# Shaping an antibody against ribosomal protein uL14

Our target was large ribosomal subunit protein uL14 from Elusimicrobium minutum: MIQLRSIINVADNSGARKVQCFKVRGGHHRDIATLGDVIMCSVRDAIPTSSIKKGDVVRAVVVRVAREKRRKDGSYIRFDENAVCIINENGEPKGTRVFGPIARELRDKNFLKIISLAPEVI

We started from this antibody Fv: VH: QVQLVQSGAEVKKPGASVKVSCKASGYIFRLYNMHWVRQAPGQGLEWMGRILPSNGDTKYAPRLQDRVTMTRDTSTSTVYMELSSLRSEDTAVYYCARYETLDQTEFYWGQGTTVTVSS VL: DVVMTQSPLSLPVTLGQPASISCKSSQSLILGDGTITLNWFQQRPGQSPRRLIYEVSNRDSGVPDRFSGSGSGTDFTLKISRVEAEDVGVYYCMQGLNGRLTFGQGTRLEIK

Modelled complex:
Amino acid sequence: MIQLRSIINVADNSGARKVQCFKVRGGHHRDIATLGDVIMCSVRDAIPTSSIKKGDVVRAVVVRVAREKRRKDGSYIRFDENAVCIINENGEPKGTRVFGPIARELRDKNFLKIISLAPEVI
Amino acid sequence: QVQLVQSGAEVKKPGASVKVSCKASGYIFRLYNMHWVRQAPGQGLEWMGRILPSNGDTKYAPRLQDRVTMTRDTSTSTVYMELSSLRSEDTAVYYCARYETLDQTEFYWGQGTTVTVSS
Amino acid sequence: DVVMTQSPLSLPVTLGQPASISCKSSQSLILGDGTITLNWFQQRPGQSPRRLIYEVSNRDSGVPDRFSGSGSGTDFTLKISRVEAEDVGVYYCMQGLNGRLTFGQGTRLEIK
């Protein structure tokens, strides 16, 4: 689970390295984000030559969570880290590559372009 | 509570400029796009552009991009829209609006500012 | 540019009868998260516009349930199940792709 003010790793080649969550999409007073949720973030760390800069406001989708999440079939999923991918104003990935595995929940939430860029979907 | 309070009505002559302000409160100003929309008498709604206050990034409607400038002052939580080389066709009510495409649940209008361009 | 086309542009209706307004976009309004950026606004005479519907079919707070929205990625409909006198005004669809808002031409609803 990702809370407000959490600092999260970026799992794509968009140029952002770390972001801090300040809003969870889906109505007011949401405090917690999980797999497939869209969040609003400020950039905390970025590649120096990137068009994305520290302090920028970016949109992101949660692709990995470090806490166990129970799936409808009773199985559990957990990753080594919390991670996001940066998305544009339309919800499309800013990067051209996704690093590491991403959660199957992204397909269920119709993030099909991000799915296509990932090396593995679990 | 989110509020958008705009500056008062203006009367201008053709060829002049107008600068309308929109003061925001009730949310973190720098983090949300502000749009400007106008409506000429008896006409529909026309999007003019938007600004992201955190970095000043703008997008303008192509019809207006040569005449419109949007700026912000984060210390006063205020967005400005300036329209230059005014014509009689620019007579309209001008609205600011807070809207995010990927967070569609919230939409807020300012009260509107009437700008009249007459010789 | 995304073009939003409404029909009809003028809609006379009898009190208590249903009304239906069409909005078509020149391109798909489906976002990368599978939601659709389509909104409906109402503007009563002499007033500022008010949002009725967001994400095609979700009513904003305080909007009566006689208003409903439906549609696909390019074709959308606003319905009023029973028109009341207070429903007189102009109705606009709006889309938000790429952070650029565009509106339909408006549909003037009048009581005949």
């Amino acid at each position: 689970m990702i809370q407000l003010r959490s600092i999260i790793n970026v799992a794509d080649n968009s140029g952002a390295r770390k972001v801090q969550c300040f809003k969870v999409r889906g109505g007011h007073h949401r405090d917690i984000a999980t797999l497939g949720d869209v969040i609003m973030c400020s950039v905390r760390d970025a590649i120096p030559t990137s068009s994305i800069k520290k302090g920028d406001v970016v949109r992101a989708v949660v692709v990995r969570v470090a806490r166990e999440k129970r799936r409808k079939d009773g199985s559990y999923i957990r990753f080594d880290e919390n991670a996001v991918c940066i998305i544009n104003e339309n919800g499309e990935p800013k990067g051209t590559r996704v690093f590491g595995p991403i959660a199957r929940e992204l397909r269920d939430k119709n993030f099909l372009k991000i799915i296509s860029l990932a090396p593995e979907v679990i | 509570q989110v509020q958008l309070v705009q500056s008062g009505a203006e009367v201008k002559k053709p060829g002049a400029s107008v600068k309308v302000s929109c003061k925001a409160s009730g949310y973190i100003f720098r983090l949300y796009n502000m749009h400007w929309v106008r409506q000429a008498p008896g006409q529909g709604l026309e999007w003019m552009g938007r600004i992201l206050p955190s970095n000043g990034d703008t997008k303008y409607a192509p019809r207006l991009q040569d005449r419109v400038t949007m700026t912000r002052d984060t210390s006063t939580s205020t967005v400005y829209m300036e329209l230059s080389s005014l014509r009689s066709e620019d007579t309209a009510v001008y609205y600011c609006a807070r809207y995010e495409t990927l967070d569609q649940t919230e939409f807020y209008w300012g009260q509107g500012t009437t700008v009249t361009v007459s010789s | 540019d995304v073009v939003m086309t409404q029909s009809p542009l003028s809609l006379p209706v009898t009190l208590g009868q249903p009304a239906s307004i069409s909005c078509k976009s020149s391109q798909s309004l489906i976002l990368g998260d599978g939601t659709i950026t389509l909104n409906w606004f109402q503007q009563r005479p002499g007033q500022s516009p008010r949002r009725l519907i967001y994400e095609v079919s979700n009513r904003d707070s305080g909007v009566p349930d006689r208003f409903s929205g439906s549609g696909s990625g390019t074709d959308f409909t606003l319905k009023i199940s029973r028109v009341e006198a207070e429903d007189v005004g102009v109705y606009y669809c709006m889309q938000g792709l790429n952070g650029r808002l565009t509106f339909g031409q408006g549909t003037r609803l009048e009581i005949k």

The site was a set of target strands and their neighbouring loops, presenting basic Lys23, Arg25 and Arg59, acidic Asp56 and Glu89, polar Asn90, and nonpolar Phe22, Met40 and Ile87. Every structure and binding outcome here was computed, and none came from an assay.

Each variant was made from, and compared with, the best design so far, which we'll call the parent. Residues were numbered sequentially along each chain.

## 1. Heavy-chain Leu31His and Asn33Asp

Together, heavy-chain Leu31His and Asn33Asp were predicted to bind slightly better. His31 lay against target Phe22, as leucine had. Asn33 had only grazed target Arg59 and Glu89, whereas aspartate formed a salt bridge with Arg59. Heavy-chain Arg30 also gained a hydrogen bond to the target Gly55 backbone. Both substitutions were carried forward, though this comparison could not divide the credit.

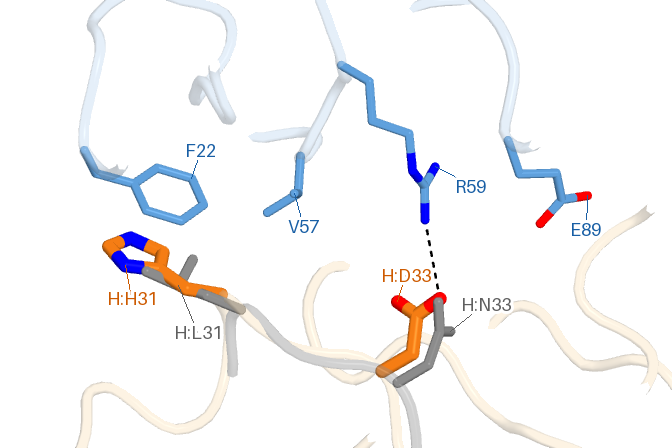
Heavy-chain Leu31His and Asn33Asp, with old side chains gray, new ones orange, and target Phe22, Val57, Arg59 and Glu89 blue. Here and below, any dashes link polar atoms that lie close in one sampled model; a bond that most other predictions lack is treated as absent in the text.

## 2. Heavy-chain His31Leu

With the heavy-chain reversion His31Leu, the modelled interaction got weaker. Leucine still met target Phe22, but other heavy-chain contacts with target Gly55, Val57 and Arg59 disappeared. Histidine may have seated the surrounding loops better, and it stayed.

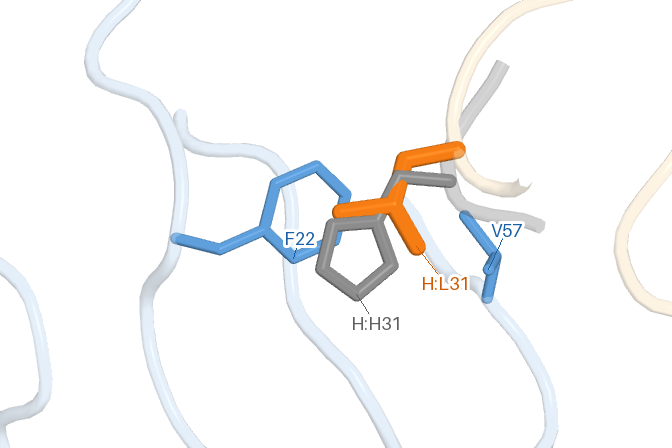
Heavy-chain His31Leu beside target Phe22 and Val57.

## 3. Light-chain Gly32Ser

Light-chain Gly32Ser left predicted binding about the same. Serine kept glycine's backbone hydrogen bond with target Asn90, added another bond to that backbone, and touched target Gly91 and Glu92. The extra contacts brought no evident benefit, so glycine remained.

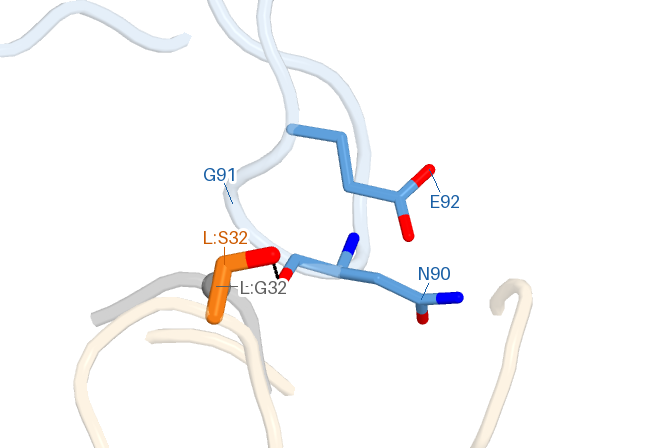
Light-chain Gly32Ser with target Asn90, Gly91 and Glu92.

## 4. Heavy-chain Leu102Gln

Heavy-chain Leu102Gln, in CDR-H3, gave a poorer predicted binder. Leucine had nestled among target Arg59, Ile87, Glu89, Asn90 and Gly91. Glutamine kept the backbone bond to target Arg25 and added one to the Glu89 backbone, but lost Ile87, Asn90 and Gly91. A polar amide probably compensated poorly for nonpolar packing, and the parent kept leucine.

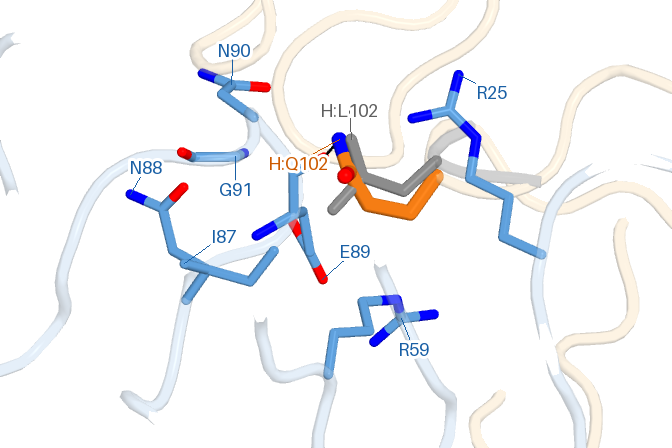
Heavy-chain Leu102Gln among target Arg25, Arg59 and Ile87 through Gly91.

## 5. Light-chain Gly32Ala and Asn98Asp

Pairing light-chain Gly32Ala with Asn98Asp made little predicted difference. Both positions kept their hydrogen bonds to target Asn90, and alanine reached target Gly91 and Glu92. The heavy chain lost its bond to target Gly55, along with both a salt bridge and a like-charge approach at target Lys23. These changes may have cancelled; neither substitution was kept.

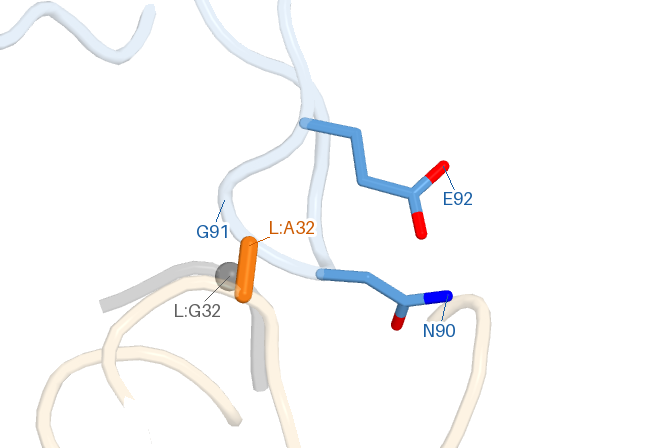
Light-chain Gly32Ala beside target Asn90, Gly91 and Glu92.

## 6. Heavy-chain Asn55Asp

In CDR-H2, heavy-chain Asn55Asp was expected to hurt binding. The neutral asparagine had just brushed target Asp56, while aspartate brought two negative charges together. Heavy-chain contacts with target Glu89 and Val57 also went. Repulsion was the likely cause, and the substitution was dropped.

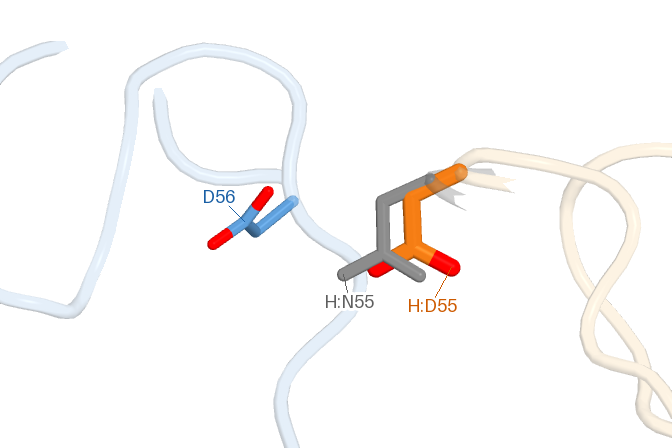
Heavy-chain Asn55Asp next to target Asp56.

## 7. Heavy-chain Thr101Ile

After heavy-chain Thr101Ile, the modelled interaction held steady. Isoleucine rested on target Glu89, which threonine had scarcely reached, and contacts appeared elsewhere with target Met40, Gly26 and His28. However, heavy-chain Leu102 lost target Asn90. With no net gain, threonine stayed.

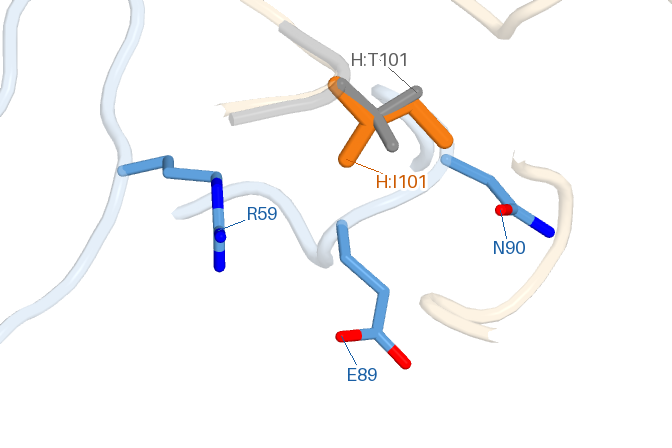
Heavy-chain Thr101Ile with target Arg59, Glu89 and Asn90.

## 8. Heavy-chain Phe107Tyr

Heavy-chain Phe107Tyr was predicted to bind better, and this variant became the parent. The substitution added a hydroxyl to a CDR-H3 ring. Neither residue made lasting contact with the target, so the contacts did not explain the gain.

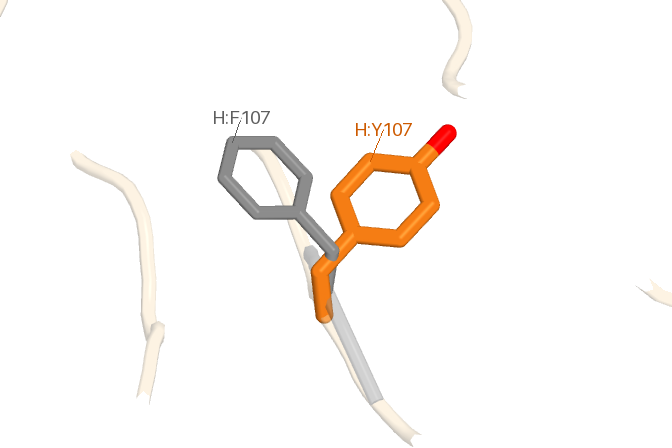
Heavy-chain Phe107Tyr, with no target residue near enough to draw.

## 9. Heavy-chain Leu102Gln and Asp103Glu

Combining heavy-chain Leu102Gln and Asp103Glu made the modelled interaction far weaker. Glutamine again lost target Ile87, Asn90 and Gly91. The longer acid at 103 moved its salt bridge from target Lys23 to Arg25 and bonded to the Gly26 and Gly27 backbone. New polar contacts apparently could not replace leucine's packing, though glutamate's own effect was not isolated. Both were discarded.

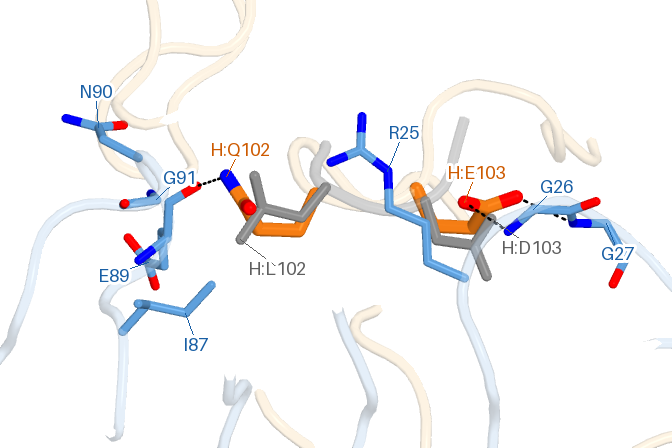
Heavy-chain Leu102Gln and Asp103Glu with target Arg25 through Gly27, Ile87 and Glu89 through Gly91.

## 10. Heavy-chain Glu100Gln

Heavy-chain Glu100Gln was predicted to bind about as well as the parent. Its salt bridge with target Arg59 became a hydrogen bond. Perhaps that sufficed because heavy-chain Asp33 still offered Arg59 a countercharge. Glutamate was retained.

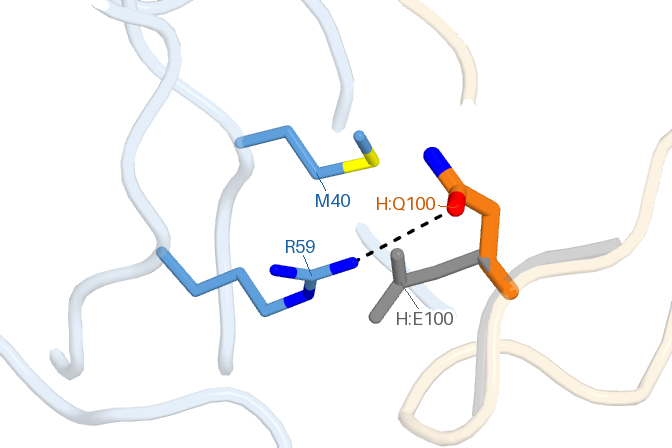
Heavy-chain Glu100Gln near target Met40 and Arg59.

## 11. Heavy-chain Arg30Thr

Heavy-chain Arg30Thr was expected neither to help nor to hurt. In this parent, arginine only skimmed target Gly55 and Val57, and threonine skimmed Val57 alone. There seemed little to lose, and the parent stood.

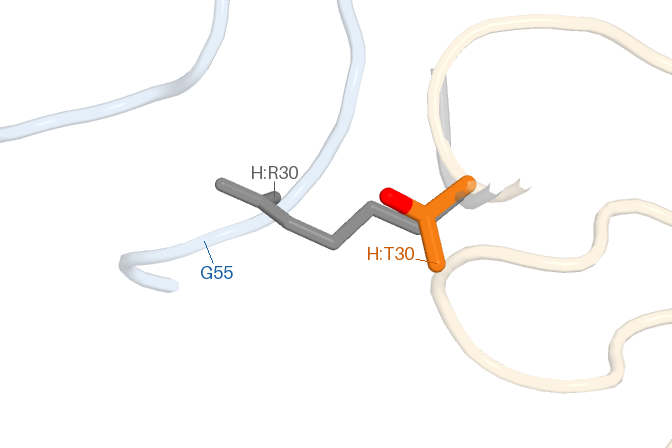
Heavy-chain Arg30Thr near target Gly55.

## 12. Heavy-chain His31Tyr

Heavy-chain His31Tyr gave a comparable predicted binder. Tyrosine also lay against target Phe22; elsewhere, contacts with target Gly26 and Asn90 appeared and a salt bridge to Lys23 vanished. Since leucine had fared worse, we might infer that a flat ring suited this spot. Histidine remained.

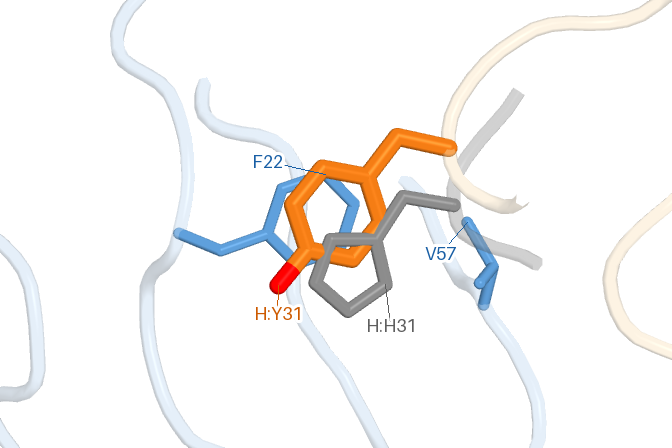
Heavy-chain His31Tyr beside target Phe22 and Val57.

## 13. Heavy-chain Asp33Asn

The heavy-chain reversion Asp33Asn was predicted to bind slightly worse. The salt bridge with target Arg59 dwindled to a glancing contact. Because the two side chains were similar in size, this suggested a modest contribution from the charge itself, and aspartate stayed.

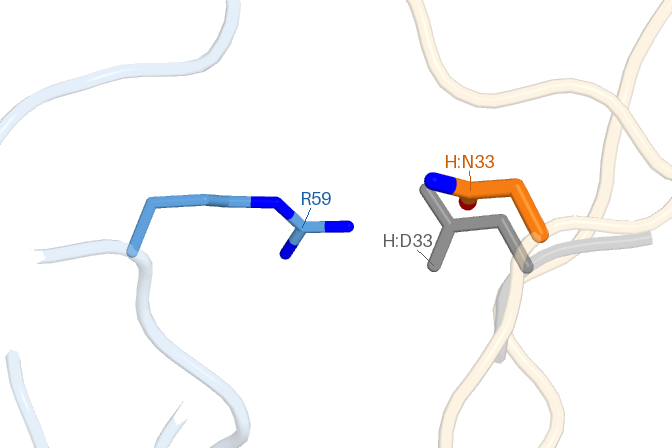
Heavy-chain Asp33Asn with target Arg59.

## 14. Light-chain Gly32Gln

With light-chain Gly32Gln, predicted binding hardly moved. Glutamine preserved the backbone bond with target Asn90, leaned on Gly91 and Glu92, and bonded to the target Asn110 backbone. The position seemed to have room without rewarding bulk, so glycine was kept.

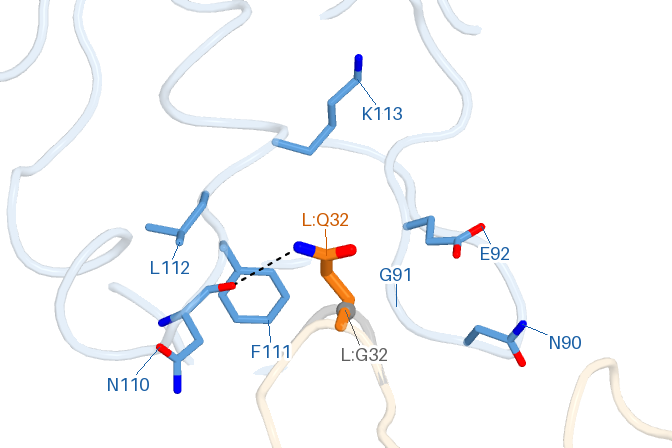
Light-chain Gly32Gln with target Asn90 through Glu92 and Asn110 through Lys113.

## 15. Heavy-chain Asp103Tyr

Heavy-chain Asp103Tyr left the modelled interaction essentially unchanged. The salt bridge to target Lys23 went, but the ring spread over target Lys23, Val24 and Arg25, and the residue bonded to the Val24 backbone. Broader packing plausibly offset the lost charge pair. The substitution was not adopted.

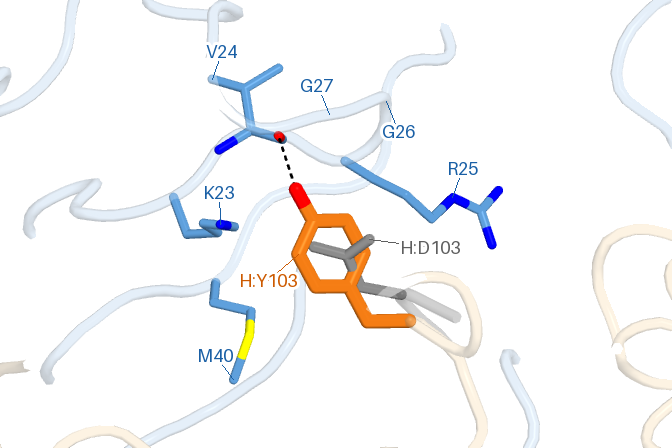
Heavy-chain Asp103Tyr with target Lys23 through Gly27 and Met40.

## 16. Heavy-chain Leu52Lys

Heavy-chain Leu52Lys was expected to help slightly, and it was carried forward. Leucine had made no persistent target contact. Lysine sat near the similarly charged target Arg59, and heavy-chain Arg50 lost its salt bridge with target Glu89. Both changes looked unfavorable, leaving the small gain unexplained.

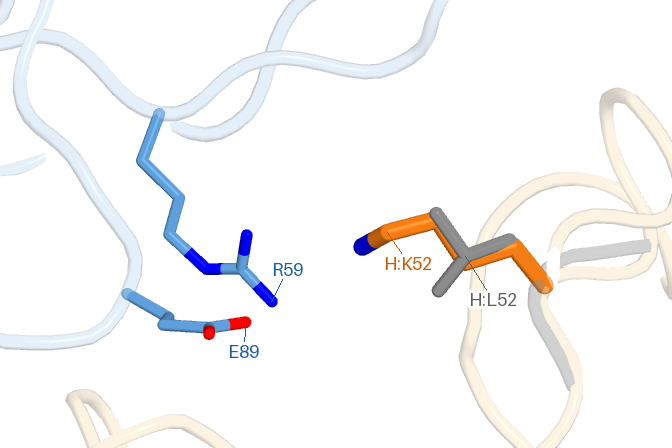
Heavy-chain Leu52Lys near target Arg59 and Glu89.

## 17. Heavy-chain His31Tyr and Leu102Ile

Heavy-chain His31Tyr with Leu102Ile roughly matched the parent in predicted binding. Tyrosine maintained the contact with target Phe22. Isoleucine kept target Arg25, Arg59 and Gly91, while trading Ile87, Glu89 and Asn90 for Val38. Set beside glutamine, this hinted that nonpolar character mattered more than leucine's exact contacts. Neither substitution was retained.

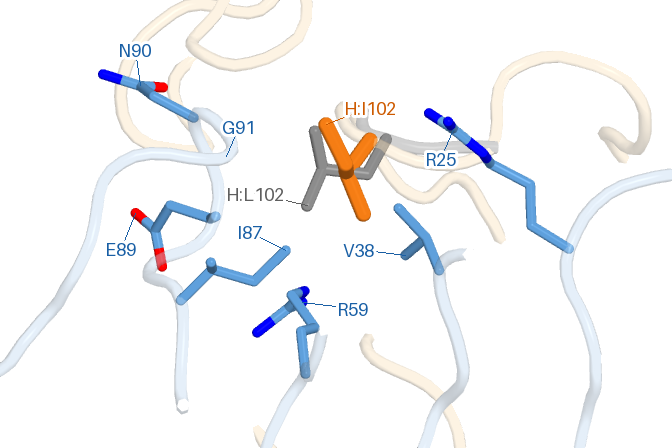
Heavy-chain Leu102Ile among target Arg25, Val38, Arg59, Ile87 and Glu89 through Gly91.

## 18. Heavy-chain Arg30Ile and light-chain Asn98Ser

Heavy-chain Arg30Ile plus light-chain Asn98Ser produced no clear change in predicted binding. Isoleucine gave up arginine's bond to the target Gly55 backbone and only grazed Val57. Serine preserved both hydrogen bonds to target Asn90, suggesting that another small polar residue could serve. The parent stood.

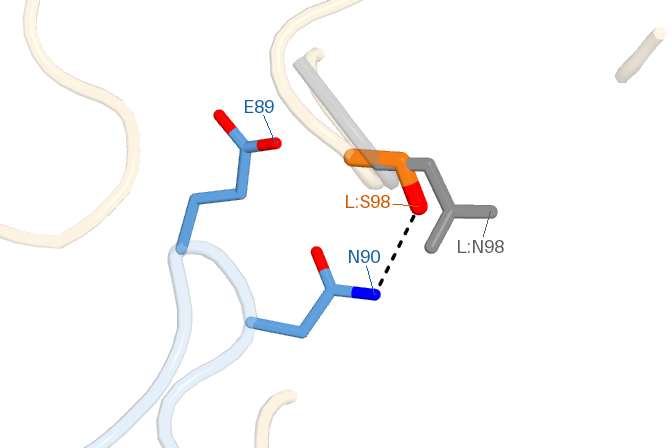
Light-chain Asn98Ser beside target Glu89 and Asn90.

## What the predictions favored

The best design carried heavy-chain Leu31His, Asn33Asp, Leu52Lys and Phe107Tyr. Its interface was modelled with confidence, and it was predicted to bind far better than the start.

Here was its sequence: VH: QVQLVQSGAEVKKPGASVKVSCKASGYIFRHYDMHWVRQAPGQGLEWMGRIKPSNGDTKYAPRLQDRVTMTRDTSTSTVYMELSSLRSEDTAVYYCARYETLDQTEYYWGQGTTVTVSS VL: DVVMTQSPLSLPVTLGQPASISCKSSQSLILGDGTITLNWFQQRPGQSPRRLIYEVSNRDSGVPDRFSGSGSGTDFTLKISRVEAEDVGVYYCMQGLNGRLTFGQGTRLEIK

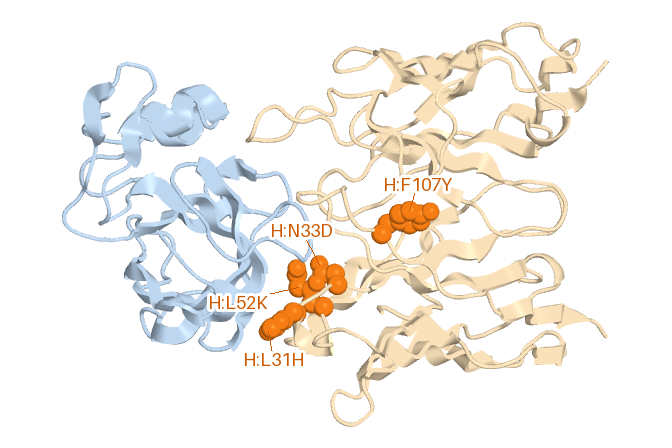
The final complex, with the target pale blue, the binder pale orange, and side chains changed from the start as orange spheres.

So what did this target want? On the heavy chain, the predictions favored a branched nonpolar residue at 102 against target Arg59 and Gly91, a ring at 31 against target Phe22, and an acid at 33 facing target Arg59. They also favored tyrosine at 107 and, slightly, lysine at 52, for reasons the contacts did not reveal. Heavy-chain acids at 100 and 103 paired with target Arg59 and Lys23, but each tolerated a neutral replacement that kept contact.

Light-chain positions 32 and 98 held target Asn90 through hydrogen bonds that survived every substitution tried there. Salt bridges from light-chain Asp33 to target Arg25 and from heavy-chain Lys59 to target Glu89 were present in the final design, although their worth was never tested.

The predictions argued against glutamine at heavy-chain 102 and against an acid at heavy-chain 55 beside target Asp56. Simply adding contacts, as at light-chain 32, was not enough to make a better predicted binder.